# Antibody Fv swaps against a copper-binding metallochaperone

The target is a copper-binding metallochaperone from Cyanophyceae, or one domain of it: MEFTITVPTIACEVCGQTITKAIQNHDQKAQVAVDIPSKVVSIQTTLSETALKNIITEAGHTPA

The starting Fv, numbered sequentially along each of VH and VL: VH: QVQLQQSGPRLVRPSQTLSLTCAISGDSITKGSALWNWIRQSPSRGLEWLGYTIYIEKWYNDYAVSVKSRITVNPDTSRNQFTLQLNSVTPEDTALYYCARWFGAYPFDYWGQGTLVTVSS VL: QSALTQPASVSGSPGQSITISCTGTSSNVGYVDFVSWYQQHPDKAPKVLLYYVNKRISGVSSRFSGSKSGNTASLTISGLQAEDQADYHCSSLTSTEEVVFGGGTKLTVL

In silico complex, binder last:
Amino acid sequence: MEFTITVPTIACEVCGQTITKAIQNHDQKAQVAVDIPSKVVSIQTTLSETALKNIITEAGHTPA
Amino acid sequence: QVQLQQSGPRLVRPSQTLSLTCAISGDSITKGSALWNWIRQSPSRGLEWLGYTIYIEKWYNDYAVSVKSRITVNPDTSRNQFTLQLNSVTPEDTALYYCARWFGAYPFDYWGQGTLVTVSS
Amino acid sequence: QSALTQPASVSGSPGQSITISCTGTSSNVGYVDFVSWYQQHPDKAPKVLLYYVNKRISGVSSRFSGSKSGNTASLTISGLQAEDQADYHCSSLTSTEEVVFGGGTKLTVL
Repeated sequence: MEFTITVPTIACEVCGQTITKAIQNHDQKAQVAVDIPSKVVSIQTTLSETALKNIITEAGHTPA
Repeated sequence: QVQLQQSGPRLVRPSQTLSLTCAISGDSITKGSALWNWIRQSPSRGLEWLGYTIYIEKWYNDYAVSVKSRITVNPDTSRNQFTLQLNSVTPEDTALYYCARWFGAYPFDYWGQGTLVTVSS
Repeated sequence: QSALTQPASVSGSPGQSITISCTGTSSNVGYVDFVSWYQQHPDKAPKVLLYYVNKRISGVSSRFSGSKSGNTASLTISGLQAEDQADYHCSSLTSTEEVVFGGGTKLTVL
């Protein structure tokens, strides 16, 4: 499954790295791309969108 | 609840190394998305961010350009604490030093109590 | 010298509103919407009030609000109370991912 999640609280490369790591800790094979200017996270994963938003929230960010 | 407890000497002579420790309770130093920072405050320069350490599969650091050649921030996972080392200090380094957490989108949401360090001969 | 310019002091009477400005450049305040505000009472560590220009930390009164236009961010405190008397600091993220602060503003409640 492929997901696009807007995370307005992303401001820098470290934010992108911590979100990527948080998702990959739950699905090691997840492909995650973070676009800092648009604040968009693109994910290929077997996880649900609800699970992804929970993971991002637990990492201290706010998904849209 | 997260608490940051600072310790370290309050008087340092010029040319020596300033060393401070920040002990973390209520959180883990390897907590994802947590940057463990040092910030200092002086009447002439106000608040100044110095640098951080963060765990992302391994330890990463970033430092303010103004101190990058003299600073090290070291984590100690076994004691759940991190240290500031600032080498070759001068009286310009006299300040009130704080450790602080940055978690995800929340900048500096917890602060230590502050340590006034005087650099004087 | 601070990277961001704040007025050295502001004052107001109980019940009034005041605004504290924080002016930088296109490479910091004008770069991204990452401006935060801190309240600092005497002999205490700063406490974060707002992040991302206008988002309040949980538990912070709605009397505190923020805005940004161009290279200037503003903190507005409405319904001034005696306990609002403190120093206020703004902070921003630069285009080189450094954190910079304003010089601080002393708020006096008369």

All structures and effects on binding here are computational predictions, not measurements.

## Design 1: VH A105→S, VL E97→N

Problem: Relative to the start, is this variant affinity-enhancing, affinity-reducing or neutral?

Solution: Predicted to be affinity-reducing, so the start remains the running best. VH A105 packs against target T9 and shares a backbone hydrogen bond with target G60. VL E97 touches target C12 and hydrogen-bonds to the E13 backbone. The variant has no reliable pose, and either swap could be responsible.

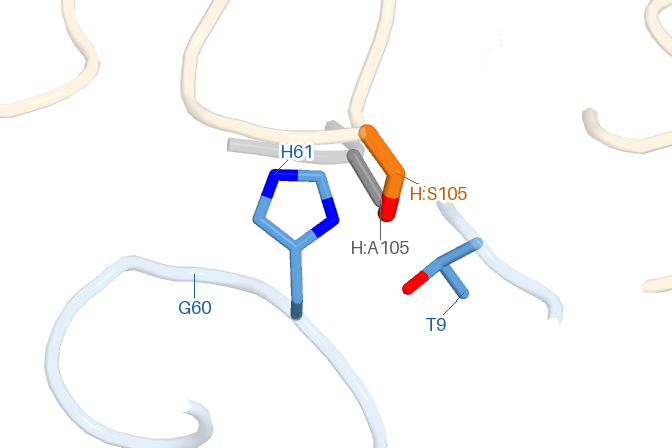
VH A105→S near target T9, G60 and H61, with the old side chain gray, the new one orange and target residues blue. Only one of the repeated predictions is pictured each time, with dashes for its possible hydrogen bonds; the text goes by what most predictions agree on, which may be fewer bonds.

## Design 2: VH I54→S, VL L93→F

Problem: Is binding impaired by these swaps?

Solution: Yes, predicted binding is impaired. VH I54 grazes target V14 and T18, while VL L93 rests on target A11. Phenylalanine might crowd that spot, but the new arrangement is uncertain.

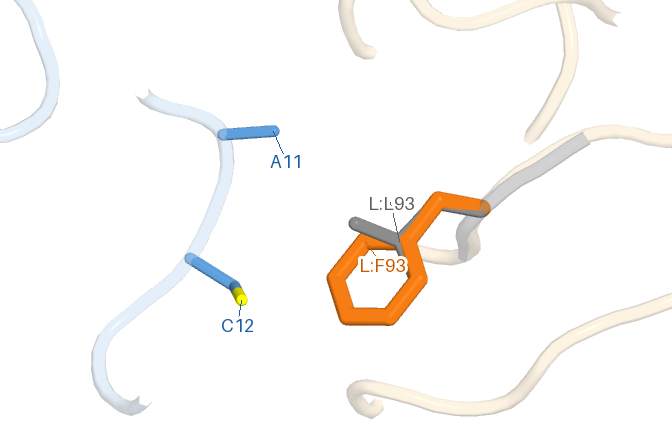
VL L93→F overlaid on the earlier pose, near target A11 and C12.

## Design 3: VH I54→S, VL Y52→S

Problem: Does this pair improve recognition of the target?

Solution: No, predicted recognition worsens. VL Y52 lies against target T9 and hydrogen-bonds to the I10 backbone, a reach serine probably lacks. With no dependable pose and VH I54 also shortened, the cause stays open.

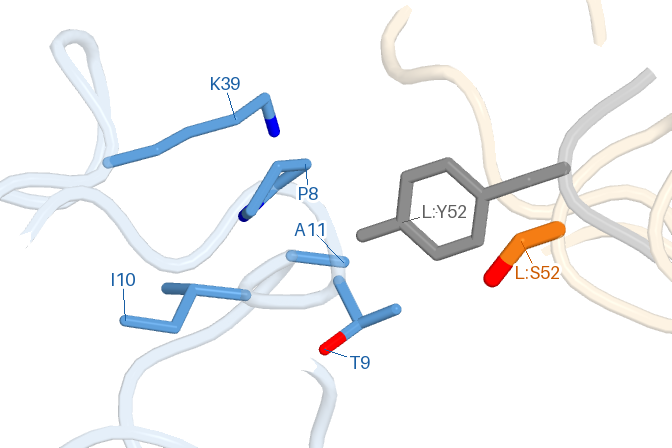
VL Y52→S near target P8, T9, I10 and A11.

## Design 4: VH G32→L

Problem: Is this swap affinity-enhancing, affinity-reducing or neutral?

Solution: Predicted to be affinity-enhancing, and it becomes the running best. VH G32, in CDR-H1, has no stable contact, whereas leucine reaches T18, K21 and A22 on a target helix. Its nonpolar side chain likely helps by covering their exposed carbon atoms.

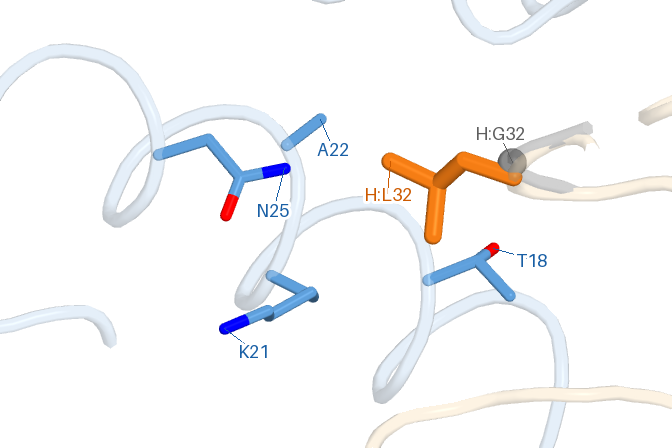
VH G32→L near target T18, K21, A22 and N25.

## Design 5: VH I56→M, VL Y52→W

Problem: Do these swaps impair binding?

Solution: No, predicted binding is preserved, and the running best stands. VH 56 shifts from target T18 and K21 to Q17 and T18. VL 52 trades packing and a backbone hydrogen bond at target P8 for packing along T9, I10 and A11. VH L32 loses target T18, so gains and losses may cancel.

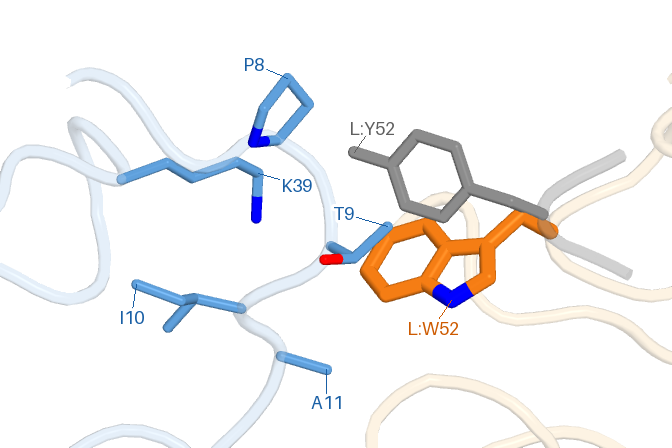
VL Y52→W near target P8, T9, I10 and A11.

## Design 6: VH A105→I

Problem: Does isoleucine here confer improved recognition?

Solution: No, predicted recognition worsens sharply. Alanine lets the CDR-H3 backbone hydrogen-bond to target G60. The variant cannot be placed reliably, but a bulky, branched side chain plausibly pushes the backbones apart.

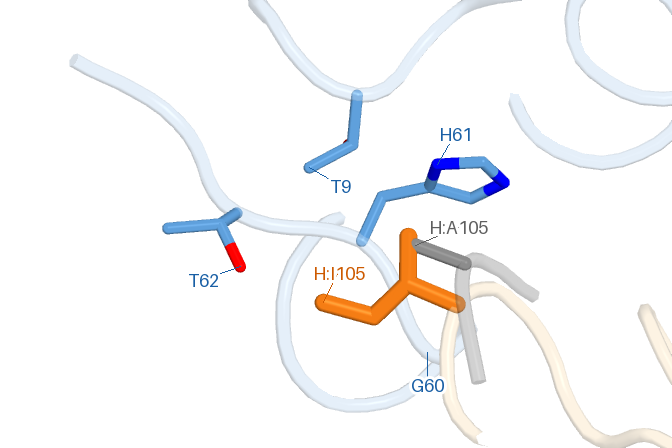
VH A105→I near target T9, G60, H61 and T62.

## Design 7: VH Y60→Q

Problem: Does this swap enhance affinity, reduce it or leave it unchanged?

Solution: It enhances predicted affinity and joins the running best. VH Y60, in CDR-H2, has no lasting contact, while glutamine hydrogen-bonds to target Q17. Both amides can donate and accept hydrogen bonds, a match that probably explains the gain.

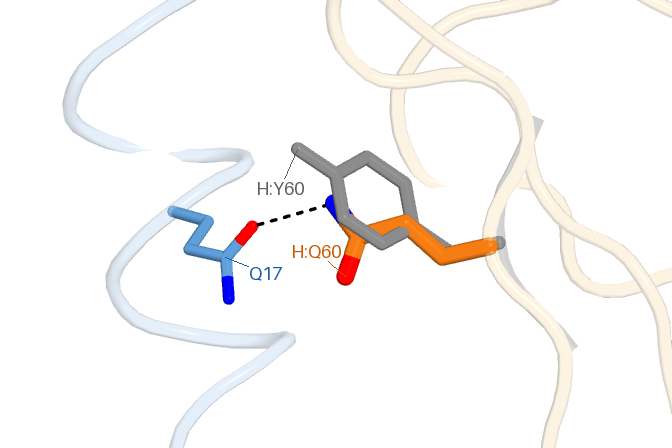
VH Y60→Q near target Q17.

## Design 8: VH S33→R, VL F34→Y

Problem: Is binding impaired by this pair?

Solution: Yes, severely, in the prediction. Little VH S33 hydrogen-bonds to target T18 and the A59 backbone, and VL F34 contacts target A11. Arginine may not fit, though no trustworthy pose separates its effect from tyrosine's.

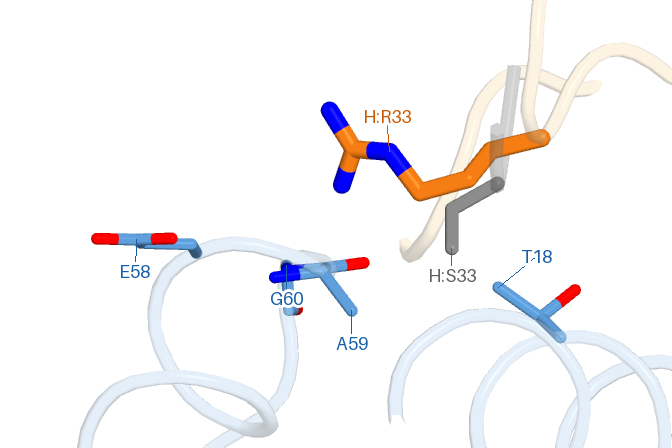
VH S33→R near target T18, E58, A59 and G60.

## Design 9: VH L32→S, VH E57→D

Problem: Do these swaps improve recognition?

Solution: No, modelled recognition worsens. VH S32 only brushes target T18 and A22, while VH D57 keeps the salt bridge to target K21. Losing leucine's packing is the likelier cause, despite added contacts from VH S33, VH I56 and VL E97.

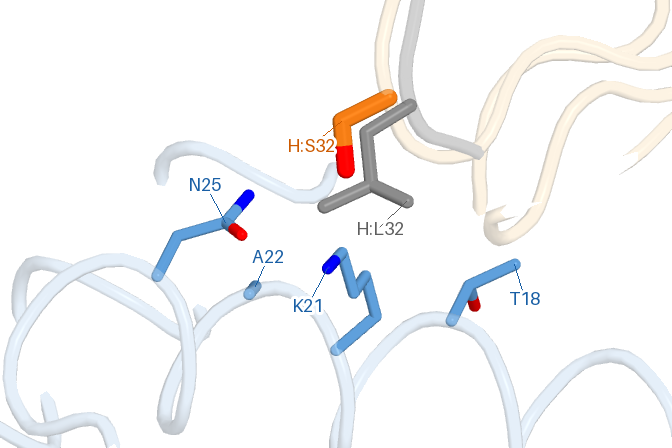
VH L32→S near target T18, K21, A22 and N25.

## Design 10: VH I56→S, VH A105→Y

Problem: Is this variant affinity-enhancing, affinity-reducing or neutral?

Solution: Predicted to be strongly affinity-reducing. Serine may forfeit VH I56's packing against target Q17 and T18, and tyrosine may crowd target G60. Both are inferences, as the variant's position is unresolved.

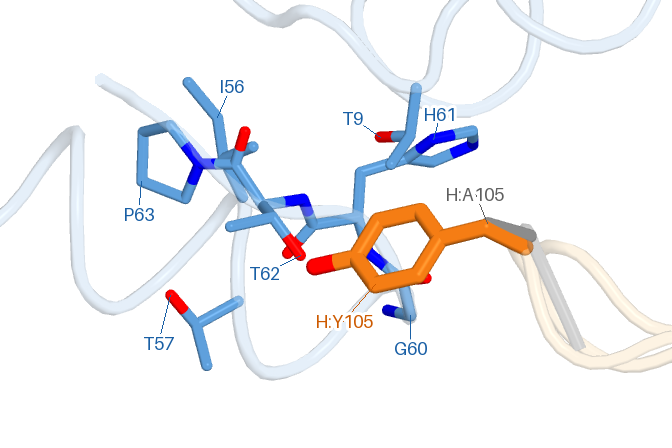
VH A105→Y overlaid on the earlier pose, near target T9, G60, H61 and T62.

## Design 11: VH E57→D, VL F34→A

Problem: Does this pair impair binding?

Solution: Not at all; predicted binding is enhanced, and both swaps enter the running best. The shorter VH D57 still pairs with positively charged target K21, while VL A34 only skims target A11, where phenylalanine packs. These contacts do not explain the gain.

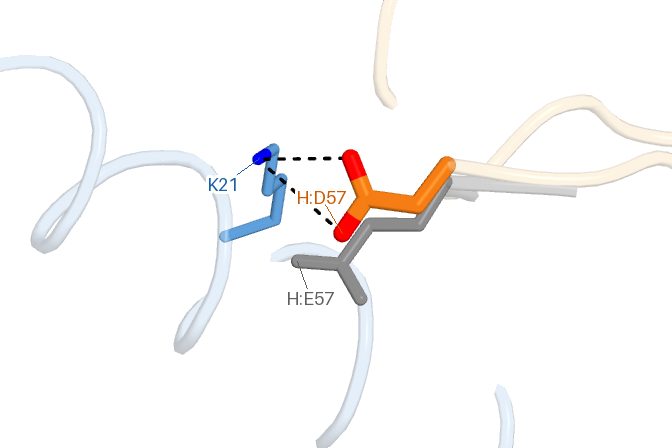
VH E57→D near target K21.

## Design 12: VH A105→N, VL Y52→L

Problem: Do these swaps confer improved recognition?

Solution: No, computed recognition is far worse. VH N105 keeps alanine's contacts, adding packing against target H61 and a hydrogen bond to T62. However, VL L52 lacks tyrosine's hydrogen bond to the target T9 backbone, and VH S33 loses its bond to target T18. Extra contacts need not mean a better fit.

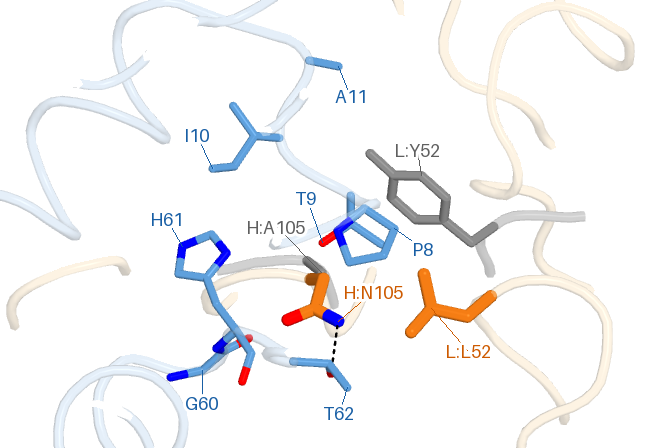
VH A105→N and VL Y52→L near target T9, G60, H61 and T62.

## Design 13: VH I56→Y, VH A105→L, VH Y106→F

Problem: Is this trio affinity-enhancing, affinity-reducing or neutral?

Solution: Strongly affinity-reducing, by prediction. In the running best, VH I56 meets target Q17 and T18, and VH Y106 meets target G60. No convincing pose emerges; enlarging VH A105 is again a suspect, though not isolated here.

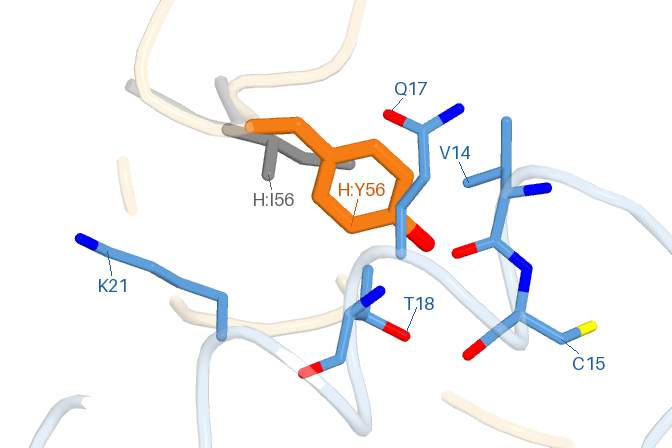
VH I56→Y overlaid on the earlier pose, near target V14, Q17, T18 and K21.

## Design 14: VL Y52→L

Problem: Is binding impaired by this swap alone?

Solution: No, modelled binding is preserved, and the running best keeps tyrosine. Leucine still packs against target T9 without the backbone hydrogen bond, and VL E97 gains packing against target E13. This points to VH A105→N as the main liability in design 12.

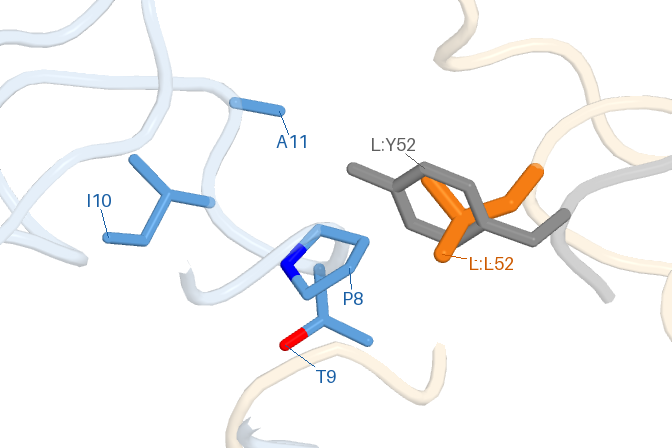
VL Y52→L near target P8, T9, I10 and A11.

## Design 15: VH I54→N, VH F103→S, VL E97→Q

Problem: Does this trio improve recognition?

Solution: No, predicted recognition falls steeply. Polar residues replace VH I54, against target V14, and VH F103, against target A59 and G60. VL 97 loses its charge beside target C12 and E13. Lost nonpolar packing is a plausible cause, but the new contacts are unknown.

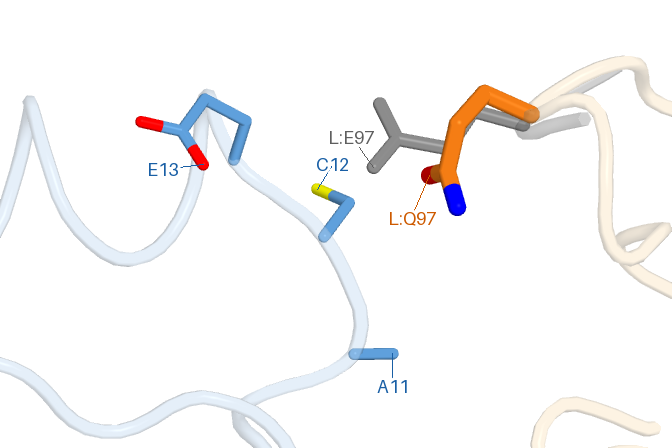
VL E97→Q overlaid on the earlier pose, near target A11, C12 and E13.

## Design 16: VH I29→V, VH Y106→G, VL Y52→W

Problem: Is this variant affinity-enhancing, affinity-reducing or neutral?

Solution: Predicted to be affinity-enhancing, so all three swaps join the running best. VL W52 packs against target T9 without tyrosine's hydrogen bond. VH 106 gives up target G60, VH S33 loses target T18, and VH 29 has no consistent contact either way. The contacts leave the gain unexplained, and no single swap earns the credit.

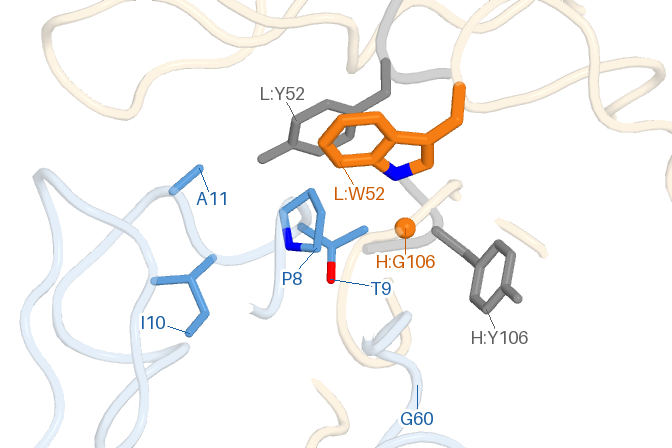
VL Y52→W and VH Y106→G near target P8, T9, I10, A11 and G60.

## Design 17: VH S33→T, VH Q60→S, VH G104→Y

Problem: Do these swaps impair binding?

Solution: Yes, predicted binding is greatly impaired. VH S33 hydrogen-bonds to the target A59 backbone, and VH G104 lightly touches target A59 through H61, so added bulk may clash. VH S60 may also fall short of target Q17. The pose is too uncertain to tell.

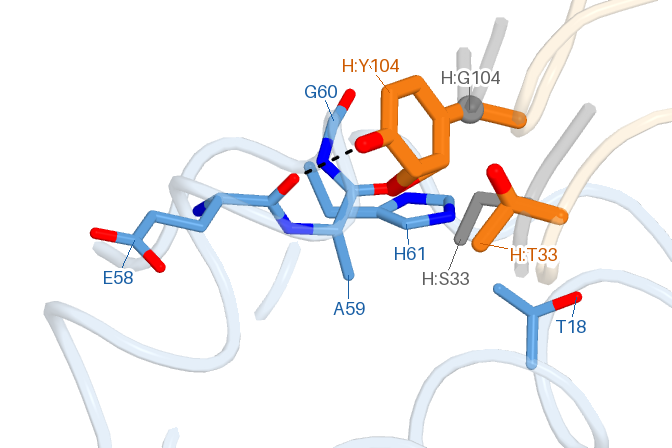
VH G104→Y and VH S33→T near target T18, A59, G60 and H61.

## Design 18: VH F103→S

Problem: Does serine here confer improved recognition?

Solution: No, predicted recognition worsens greatly. The VH F103 ring covers target A59 and G60, small residues that suit a flat, nonpolar partner. Serine probably cannot replace that surface, and the variant has no clear pose.

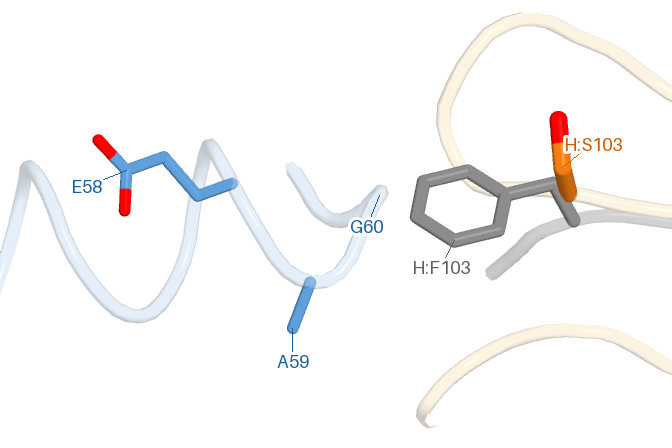
VH F103→S overlaid on the earlier pose, near target E58, A59 and G60.

## What this target wants from a binder

Design 16 is the overall best, with far better predicted binding than the start. It carries VH I29→V, G32→L, E57→D, Y60→Q and Y106→G, plus VL F34→A and Y52→W.

Its sequence: VH: QVQLQQSGPRLVRPSQTLSLTCAISGDSVTKLSALWNWIRQSPSRGLEWLGYTIYIDKWQNDYAVSVKSRITVNPDTSRNQFTLQLNSVTPEDTALYYCARWFGAGPFDYWGQGTLVTVSS VL: QSALTQPASVSGSPGQSITISCTGTSSNVGYVDAVSWYQQHPDKAPKVLLYWVNKRISGVSSRFSGSKSGNTASLTISGLQAEDQADYHCSSLTSTEEVVFGGGTKLTVL

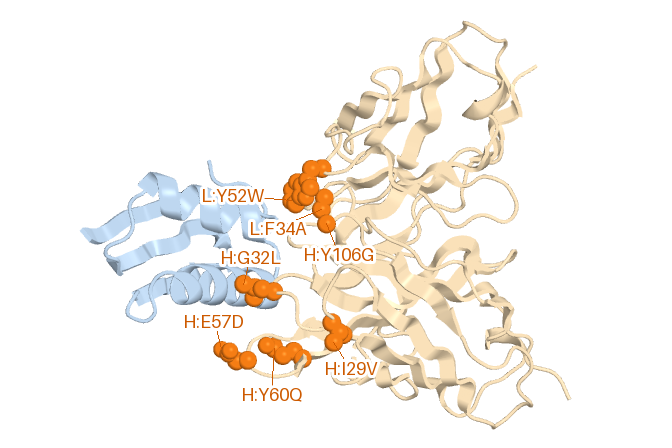
The final complex, with the target pale blue, the binder pale orange and side chains that differ from the start as orange spheres.

Around target A59 and G60, the predictions favor a close approach by aromatic VH F103 and small VH A105 and S33, the latter two hydrogen-bonding to the target backbone. Along the target helix from V14 to A22, they favor nonpolar VH L32, I54 and I56, an amide at VH 60 for target Q17, and an acid at VH 57 for target K21.

By the target loop from T9 to C12, they favor a sizeable packing residue at VL 52, whether tyrosine, tryptophan or leucine, and keeping VL E97, although it is never swapped alone. Rings at VL 34 and VH 106 appear dispensable. The predictions argue most clearly against enlarging VH A105 or replacing VH F103 with serine, and more tentatively against adding bulk at VH 33 or making VH 54 polar.